# Antibody Fv variants against a bacterial glutaredoxin

Target, a glutaredoxin sequence from Pseudomonadota: MKSVEIYTSPLCGFCHAAKRLLKQKGVEFSEVNVLTNPGRKQEMIQRANGGYTVPQIFIGETHVGGCDELYALEQAGKLDPLLAA

Starting Fv: VH: EVQLVESGGGLVQPGGSLRLSCAASGFTISKYIMNWVRQAPGKGLEWVGEIDDEKNGGTTHYAESVKGRFTISRDDSKNSLYLQMNSLKTEDTAVYYCAREDTVRESGNRNYNGFDPWGQGTTVTVSS VL: DIVMTQTPLSLSVTPGQPASISCKSSQQVLDSRGKTFLNWVLQKPGQSPQRLIYEVSKRDSGVPDRFSGSGSGTDFTLKISRVEAEDVGVYYCMQTFAPWTFGQGTKLEIK

The predicted pose of the binder on its target:
């Protein structure tokens, strides 16, 4: 089972959409709120190769990107294989 | 019978506050994403926000037009949903509906099939 | 956001005649399984909204079979084969693939 991690902030509409898709897949994921965990924002930026906006989504070792990238994977039929390992 | 009944609407001045309630019967809201939707006079439907079920952390999400002013909460022991509305504006005048998100599971996937049922609505009028 | 565009916005129909309402989405609203998250909602005069159709074409319990939904990709249609007086109201399409958006509504009236 691949681990899924999403970096978020409060009141983030793109974060809402990304989590909704992950929940649709029945996937458990960990959420890192970068506002309530300030040190974790730098972790996110490093893992995202400089990406500083939320959401940032990681599936196993793969950096998916943000909300648009996650939805693009789904509509291309590539999200399920990535989740399955 | 599955039913949602809103209450707490009324007349309030701009800048005021109001708390809406939604009582569910015939099902247990604890297992469902619950939503608020509003309809301004003579206008279409506008999503206000949602609150997830407790298994998913009870997280809330809001439309941009109400962020920072409205707060959704749930009390699963009372089978009830709430909308706290602060800093009200005249453009918040609407009928407010609560709605249960219809979610069907197929092989571990959720199908988000919209809202069923909808409540009866409660009217909020923001006017000086 | 996924924009839902309905046409026409108003429709006046002689009883017994058909009616057709178009809904176009700004992007596709289906998942990798081919499930399309397109719903139709009716609000009769003085009433709360009620769902008629989900997943493009599946009628809710108690919805007469004169209502039919169809479409694929970004183009969707609600048809009423023979309009009755009880069908008056405002019809909304609604996508639920991403966080919800509604069409503007189509008001159906009897001539």
């Amino acid at each position: 089972m691949k681990s899924v991690e999403i970096y978020t902030s409060p009141l983030c509409g793109f974060c809402h959409a990304a989590k909704r898709l992950l929940k649709q897949k029945g996937v458990e994921f960990s959420e890192v709120n970068v506002l309530t965990n300030p040190g974790r924002k730098q972790e996110m930026i490093q893992r995202a190769n400089g990406g500083y906006t939320v959401p940032q989504i990681f599936i196993g070792e793969t950096h998916v990107g943000g909300c648009d990238e996650l939805y693009a994977l789904e509509q291309a039929g590539k999200l399920d294989p990535l989740l399955a390992a | 019978e599955v039913q949602l009944v809103e209450s707490g609407g009324g007349l309030v001045q701009p800048g005021g506050s109001l708390r809406l309630s939604c009582a569910a019967s015939g099902f247990t809201i604890s297992k469902y994403i619950m939503n608020w939707v509003r309809q301004a006079p003579g206008k279409g439907l506008e999503w206000v926000g949602e609150i997830d079920d407790e298994k998913n952390g009870g997280t809330t999400h809001y439309a941009e037009s109400v962020k920072g002013r409205f707060t959704i909460s749930r009390d699963d022991s009372k089978n009830s949903l709430y909308l706290q509305m602060n800093s009200l504006k005249t453009e918040d005048t609407a009928v407010y509906y609560c709605a249960r998100e219809d979610t069907v599971r197929e092989s571990g996937n959720r199908n988000y099939n919209g809202f069923d049922p909808w409540g009866q609505g409660t009217t909020v009028t923001v006017s000086s | 956001d996924i924009v839902m565009t309905q046409t026409p916005l108003s429709l006046s129909v002689t009883p017994g005649q058909p009616a057709s309402i178009s809904c176009k989405s700004s992007q596709q609203v289906l998942d990798s399984r081919g499930k399309t998250f397109l719903n139709w909602v009716l609000q009769k005069p003085g009433q709360s909204p009620q769902r008629l159709i989900y997943e493009v074409s599946k009628r809710d319990s108690g919805v007469p079979d004169r209502f039919s939904g169809s479409g694929s990709g970004t183009d969707f249609t609600l048809k009423i084969s023979r309009v009755e007086a009880e069908d008056v109201g405002v019809y909304y399409c609604m996508q639920t693939f991403a966080p919800w958006t509604f069409g503007q509504g189509t008001k159906l009236e009897i001539k």

Residues were numbered sequentially along each chain, not by an antibody scheme, and binder residues are labelled heavy or light. All structures and outcomes were computed, and none was confirmed by experiment.

The site was mostly helical. In the starting model, the heavy chain met target L11, H16, R20, K23 and Q24, a largely basic stretch. The light chain shared part of that stretch and extended to target Y71, E74 and Q75. Each trial made one edit to the best design so far, the incumbent, and was compared with it.

## Trial 1: light F37R

Light F37, in CDR-L1, grazed target Q24 and was changed to arginine. The variant came out far behind in the prediction, with no reliable placement on the target. The sparse contacts did not explain so large a loss, though the ring may have supported neighboring loops.

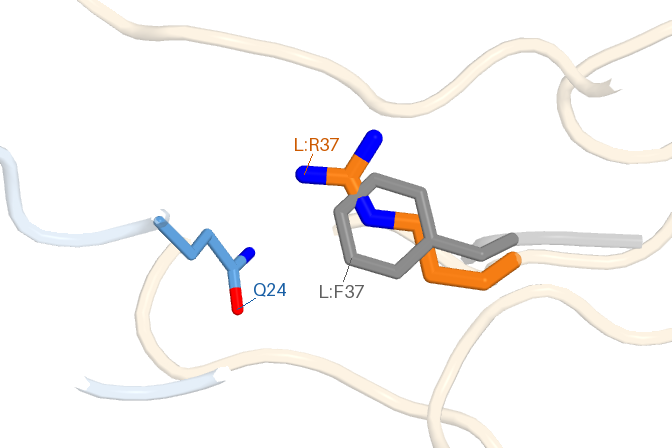
Light F37R laid onto the incumbent's pose near target Q24, with the old side chain gray, the new one orange and the target blue. Each close-up shows one of several predicted models, with close polar atoms joined by dashes; the discussion ignores those that don't recur across predictions.

## Trial 2: light A98V

Valine replaced light A98, a CDR-L3 residue resting against target Y71. The two designs came out about level, and the incumbent stayed. Valine met the same tyrosine, suggesting that its extra methyl groups fitted but added little.

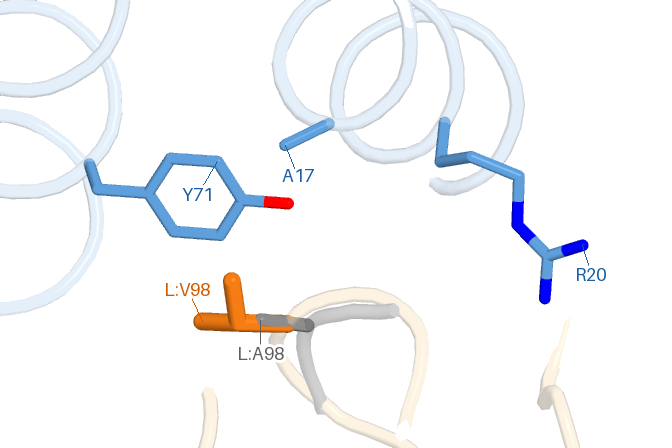
Light A98V with target A17, R20 and Y71.

## Trial 3: light D31K

In CDR-L1, light D31 hydrogen-bonded to target Q24 and lay against the like-charged target E74. Reversing its charge with lysine was predicted to weaken binding greatly, and the model gave no dependable arrangement. Pairing with the nearby acid might have seemed attractive, but the short side chain's fit and its bond to target Q24 probably mattered more.

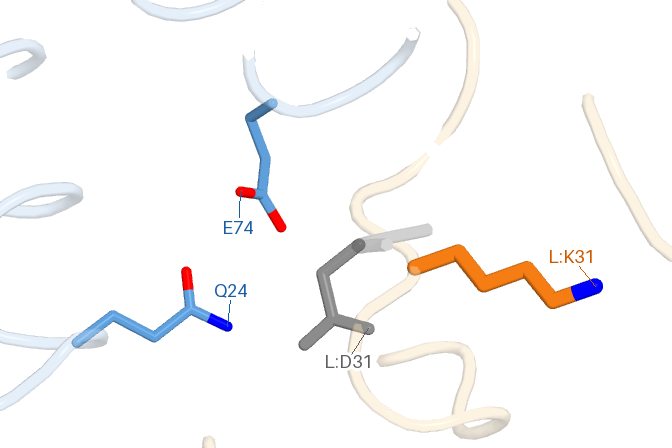
Light D31K laid onto the incumbent's pose, with target Q24 and E74.

## Trial 4: light F37M

Light F37, marginally in contact with target Q24, was changed to methionine. The calculation strongly disfavored the edit and left the binding mode uncertain. Since both a charged and a hydrophobic replacement fell behind, the flat, rigid ring was probably the useful feature.

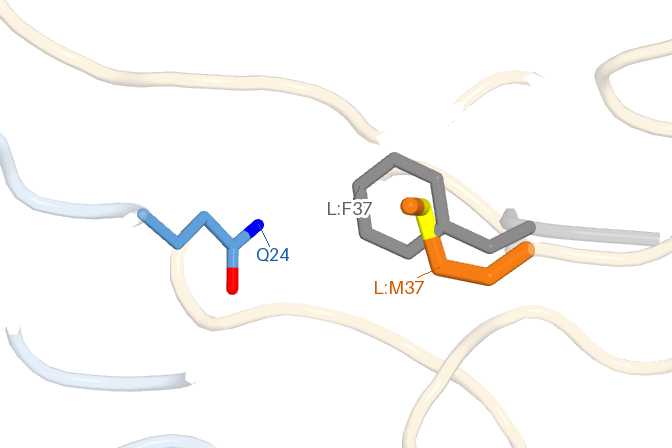
Light F37M superposed on the incumbent's pose beside target Q24.

## Trial 5: light S32F

Light S32, in CDR-L1, hydrogen-bonded to target E74 through both backbone and side chain. Phenylalanine in its place came out far behind in the prediction, and the complex could not be modelled with confidence. The edit removed the hydroxyl and likely forced a bulky ring into a tight polar space.

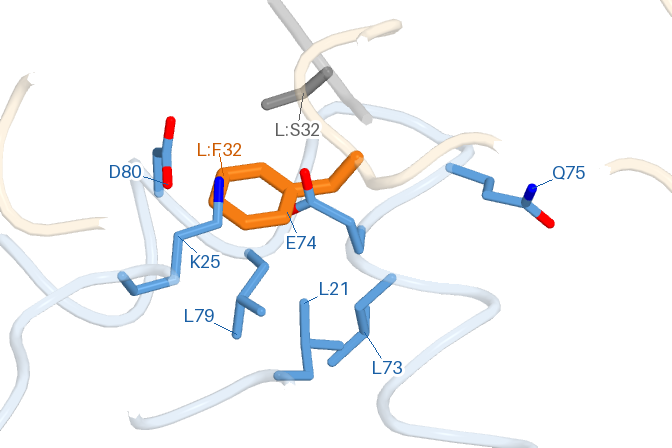
Light S32F laid onto the incumbent's pose, with target residues including K25, E74 and D80.

## Trial 6: heavy Y112D

Heavy Y112, in CDR-H3, lay against target R20 and Q24 and hydrogen-bonded to the backbone of that arginine. An edit to aspartate was predicted to weaken binding sharply. No trustworthy geometry emerged. Despite the basic surroundings, a short acid apparently could not replace the ring's broad surface.

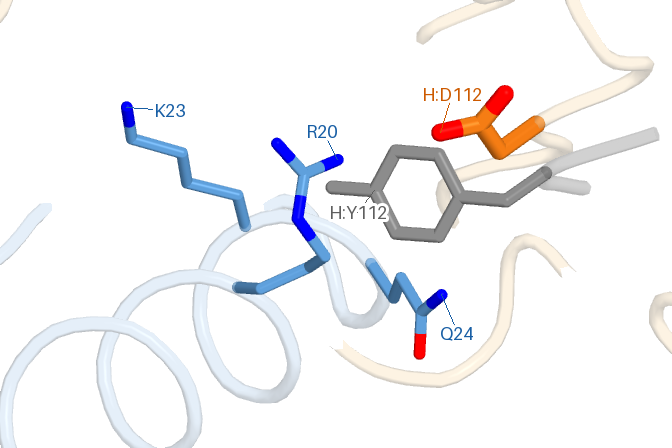
Heavy Y112D with target R20, K23 and Q24.

## Trial 7: heavy Y112N

The same tyrosine, covering target R20 and Q24, was changed to asparagine. This too was strongly disfavored by the calculation, without a reliable placement. A neutral residue thus fared like the acid, pointing to lost size and aromatic contact as the likely common cause.

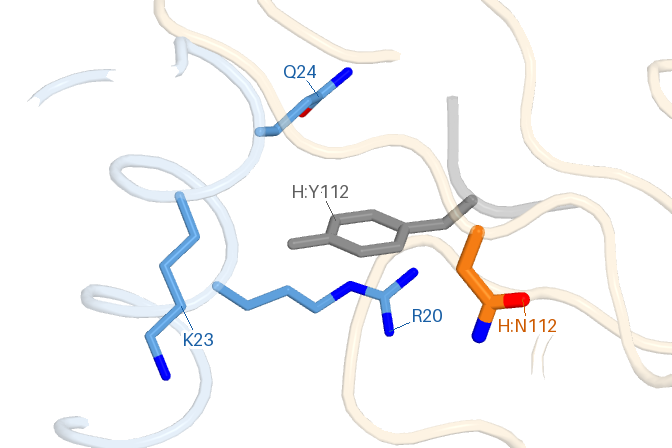
Heavy Y112N laid onto the incumbent's pose, with target R20, K23 and Q24.

## Trial 8: heavy E101D

Heavy E101, in CDR-H3, formed a salt bridge with target R20 and was shortened to aspartate. The variant came out behind in the prediction, and its contacts could not be assigned confidently. The charge was unchanged, so the loss of one methylene probably left the carboxylate poorly placed to reach the arginine.

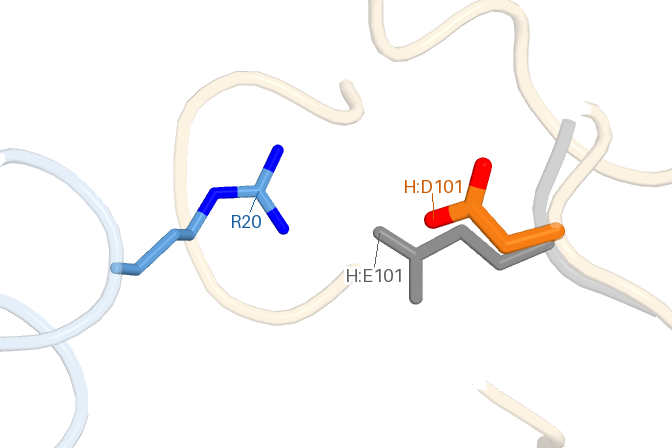
Heavy E101D superposed on the incumbent's pose beside target R20.

## Trial 9: heavy N56D

Heavy N56, in CDR-H2, brushed target K23 and was changed to aspartate. The variant came out ahead in the prediction and became the incumbent. Heavy D56 settled against the lysine, and heavy R110 gained contact with it too. Adding negative charge with little change in shape plausibly attracted target K23, which already paired with heavy D52, although no new salt bridge appeared.

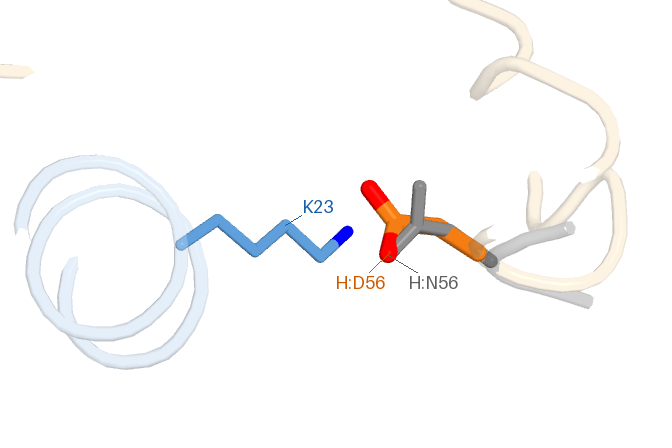
Heavy N56D with target K23.

## Trial 10: heavy R110P

In CDR-H3, heavy R110 lay along target K23 and Q24 and shared a backbone-to-backbone hydrogen bond with the latter. Proline here was predicted to weaken binding greatly, and no dependable complex resulted. Proline lacks a backbone NH and restricts loop shape, so it may have disrupted that bond while also removing the long side chain's contacts.

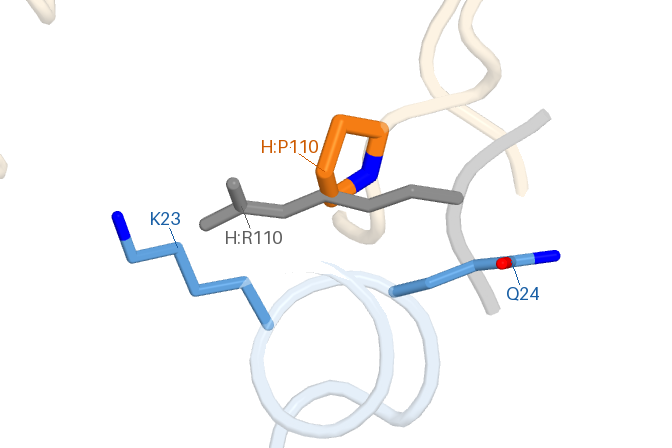
Heavy R110P with target K23 and Q24.

## Trial 11: heavy E50D

Heavy E50, in CDR-H2, pressed against target H16 and hydrogen-bonded to it. Shortening it to aspartate left predicted binding essentially unchanged, and the edit was not kept. The hydrogen bond survived while the close packing did not, suggesting that the polar contact was the more important part.

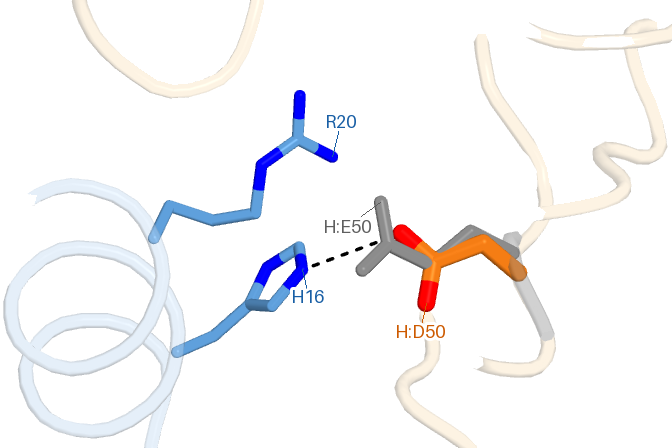
Heavy E50D with target H16 and R20.

## Trial 12: light S32I

Isoleucine replaced light S32, the hydrogen-bonding partner of target E74. The calculation strongly disfavored the variant and could not place it reliably. Together with the phenylalanine result, this implied a preference for a small polar residue, although size and polarity were not tested separately.

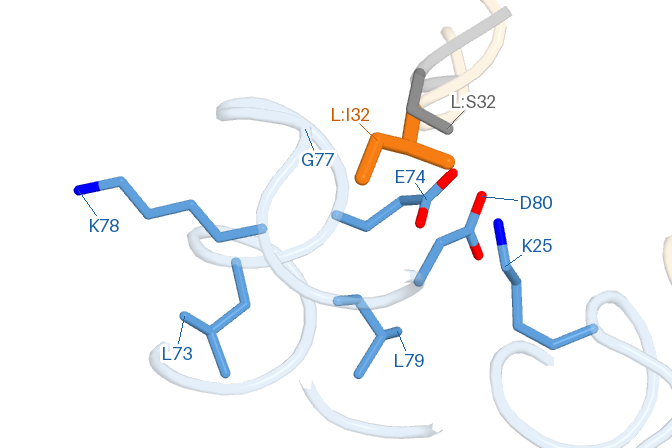
Light S32I laid onto the incumbent's pose, with target residues including K25, E74 and D80.

## Trial 13: light F97M

Light F97, in CDR-L3, nestled against target Y71, E74 and Q75. With methionine there, the design came out behind in the prediction. The new side chain only skimmed target Q24, Y71 and E74, so a slender, flexible chain seemed to fill the space less well than the ring.

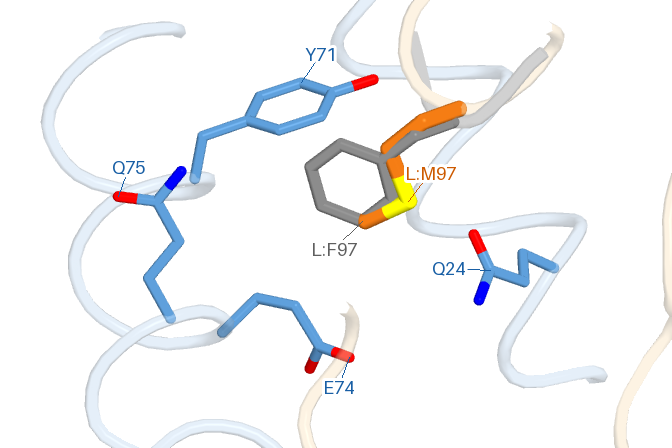
Light F97M with target Q24, Y71, E74 and Q75.

## Trial 14: light F97L

The same ring, seated on target Y71, E74 and Q75, was exchanged for leucine. The edit was predicted to weaken binding. Leucine made only faint contact with target Y71 and Q75, and a new hydrogen bond from the heavy R110 backbone to target Q24 did not compensate. Hydrophobicity without the aromatic shape again appeared insufficient.

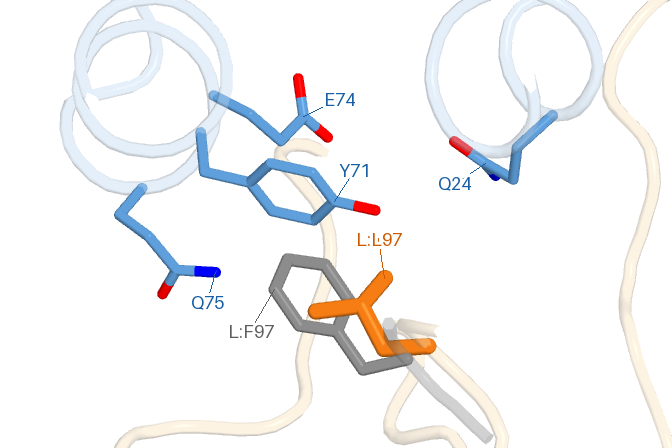
Light F97L with target Q24, Y71, E74 and Q75.

## Trial 15: heavy I33D

Heavy I33, in CDR-H1, had no consistent target contact and was changed to aspartate. The calculation strongly favored this edit, which joined heavy N56D in the incumbent.

Heavy D33 only just reached target R20, but the interface shifted around it. The light F97 backbone gained a hydrogen bond to target R20, and the heavy R110 backbone gained one to target Q24. Light F97 also traded contact with target E74 for target L21. Heavy E50 lost its packing against target H16, and light S32 its side-chain bond to target E74. Direct contact alone did not explain the gain, which may have reflected longer-range attraction to the arginine and the resettling of the loops.

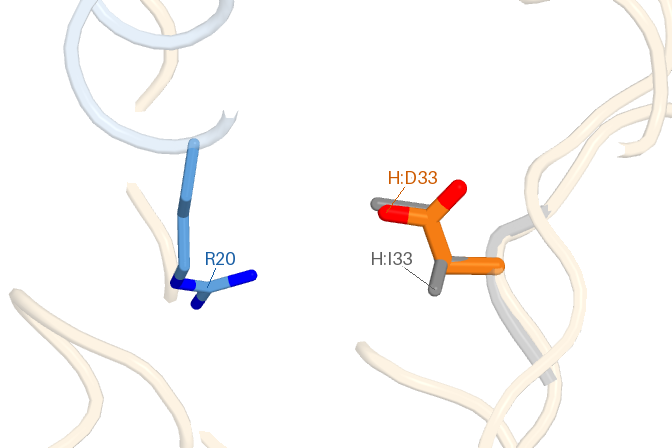
Heavy I33D with target R20.

## Trial 16: light W100I

Light W100, in CDR-L3, leaned on target H16 and R20 in the incumbent. Replacing it with isoleucine was predicted to strengthen binding, and the edit was kept.

Isoleucine scarcely contacted target R20, but the light A98 backbone gained a hydrogen bond to that residue, and light S32 recovered its bond to target E74. Heavy Y112 lost its bonds to the backbone of target R20 and Q24, and the light F97 backbone lost its bond to target R20. The smaller side chain may have let the arginine sit more comfortably against the CDR-L3 backbone.

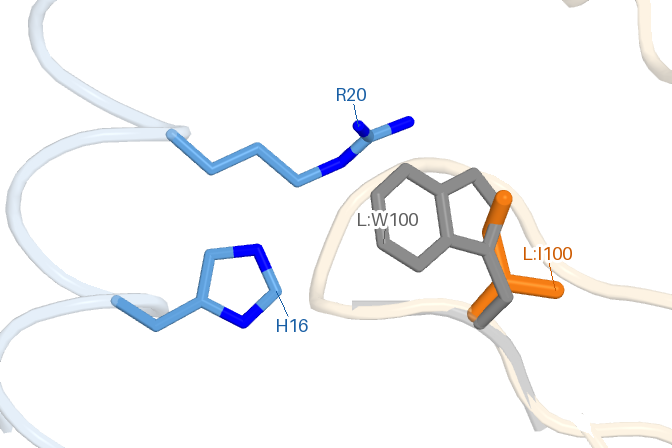
Light W100I with target H16 and R20.

## Heavy I33D + heavy N56D + light W100I

The best design overall carried these three edits and came out far ahead of the start in the prediction, with a confidently modelled interface.

Final Fv: VH: EVQLVESGGGLVQPGGSLRLSCAASGFTISKYDMNWVRQAPGKGLEWVGEIDDEKDGGTTHYAESVKGRFTISRDDSKNSLYLQMNSLKTEDTAVYYCAREDTVRESGNRNYNGFDPWGQGTTVTVSS VL: DIVMTQTPLSLSVTPGQPASISCKSSQQVLDSRGKTFLNWVLQKPGQSPQRLIYEVSKRDSGVPDRFSGSGSGTDFTLKISRVEAEDVGVYYCMQTFAPITFGQGTKLEIK

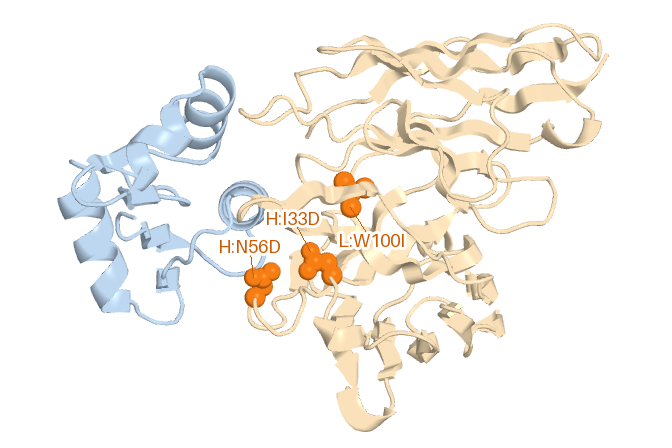
The final complex, with the target pale blue, the binder pale orange and the side chains of heavy I33D + heavy N56D + light W100I as orange spheres.

## What the predictions favored

The predictions favored acidic side chains facing target R20 and K23. Heavy E101 and D52 supplied the salt bridges, with heavy D33 and D56 adding negative charge nearby. Glutamate was preferred to aspartate at heavy 101, whereas either served at heavy 50 against target H16. Target R20 also bonded to the backbone of light T96 and A98 in the final model, and isoleucine was favored over tryptophan at nearby light 100.

Aromatic rings were preferred at heavy 112, over target R20 and Q24; at light 37, beside target Q24; and at light 97, against target L21 and Y71. Short polar residues suited CDR-L1, where light D31 bonded to target Q24 and light S32 to target K25, E74 and D80. Light 98 tolerated alanine or valine. Heavy W47, H61 and K67 and light P99 also contacted the target but were not varied.

The changes to avoid, by these predictions, were non-aromatic replacements for those three rings, bulky hydrophobic residues at light 32, lysine at light 31, a shorter acid at heavy 101, and proline at heavy 110, where the binder's backbone paired with the target's.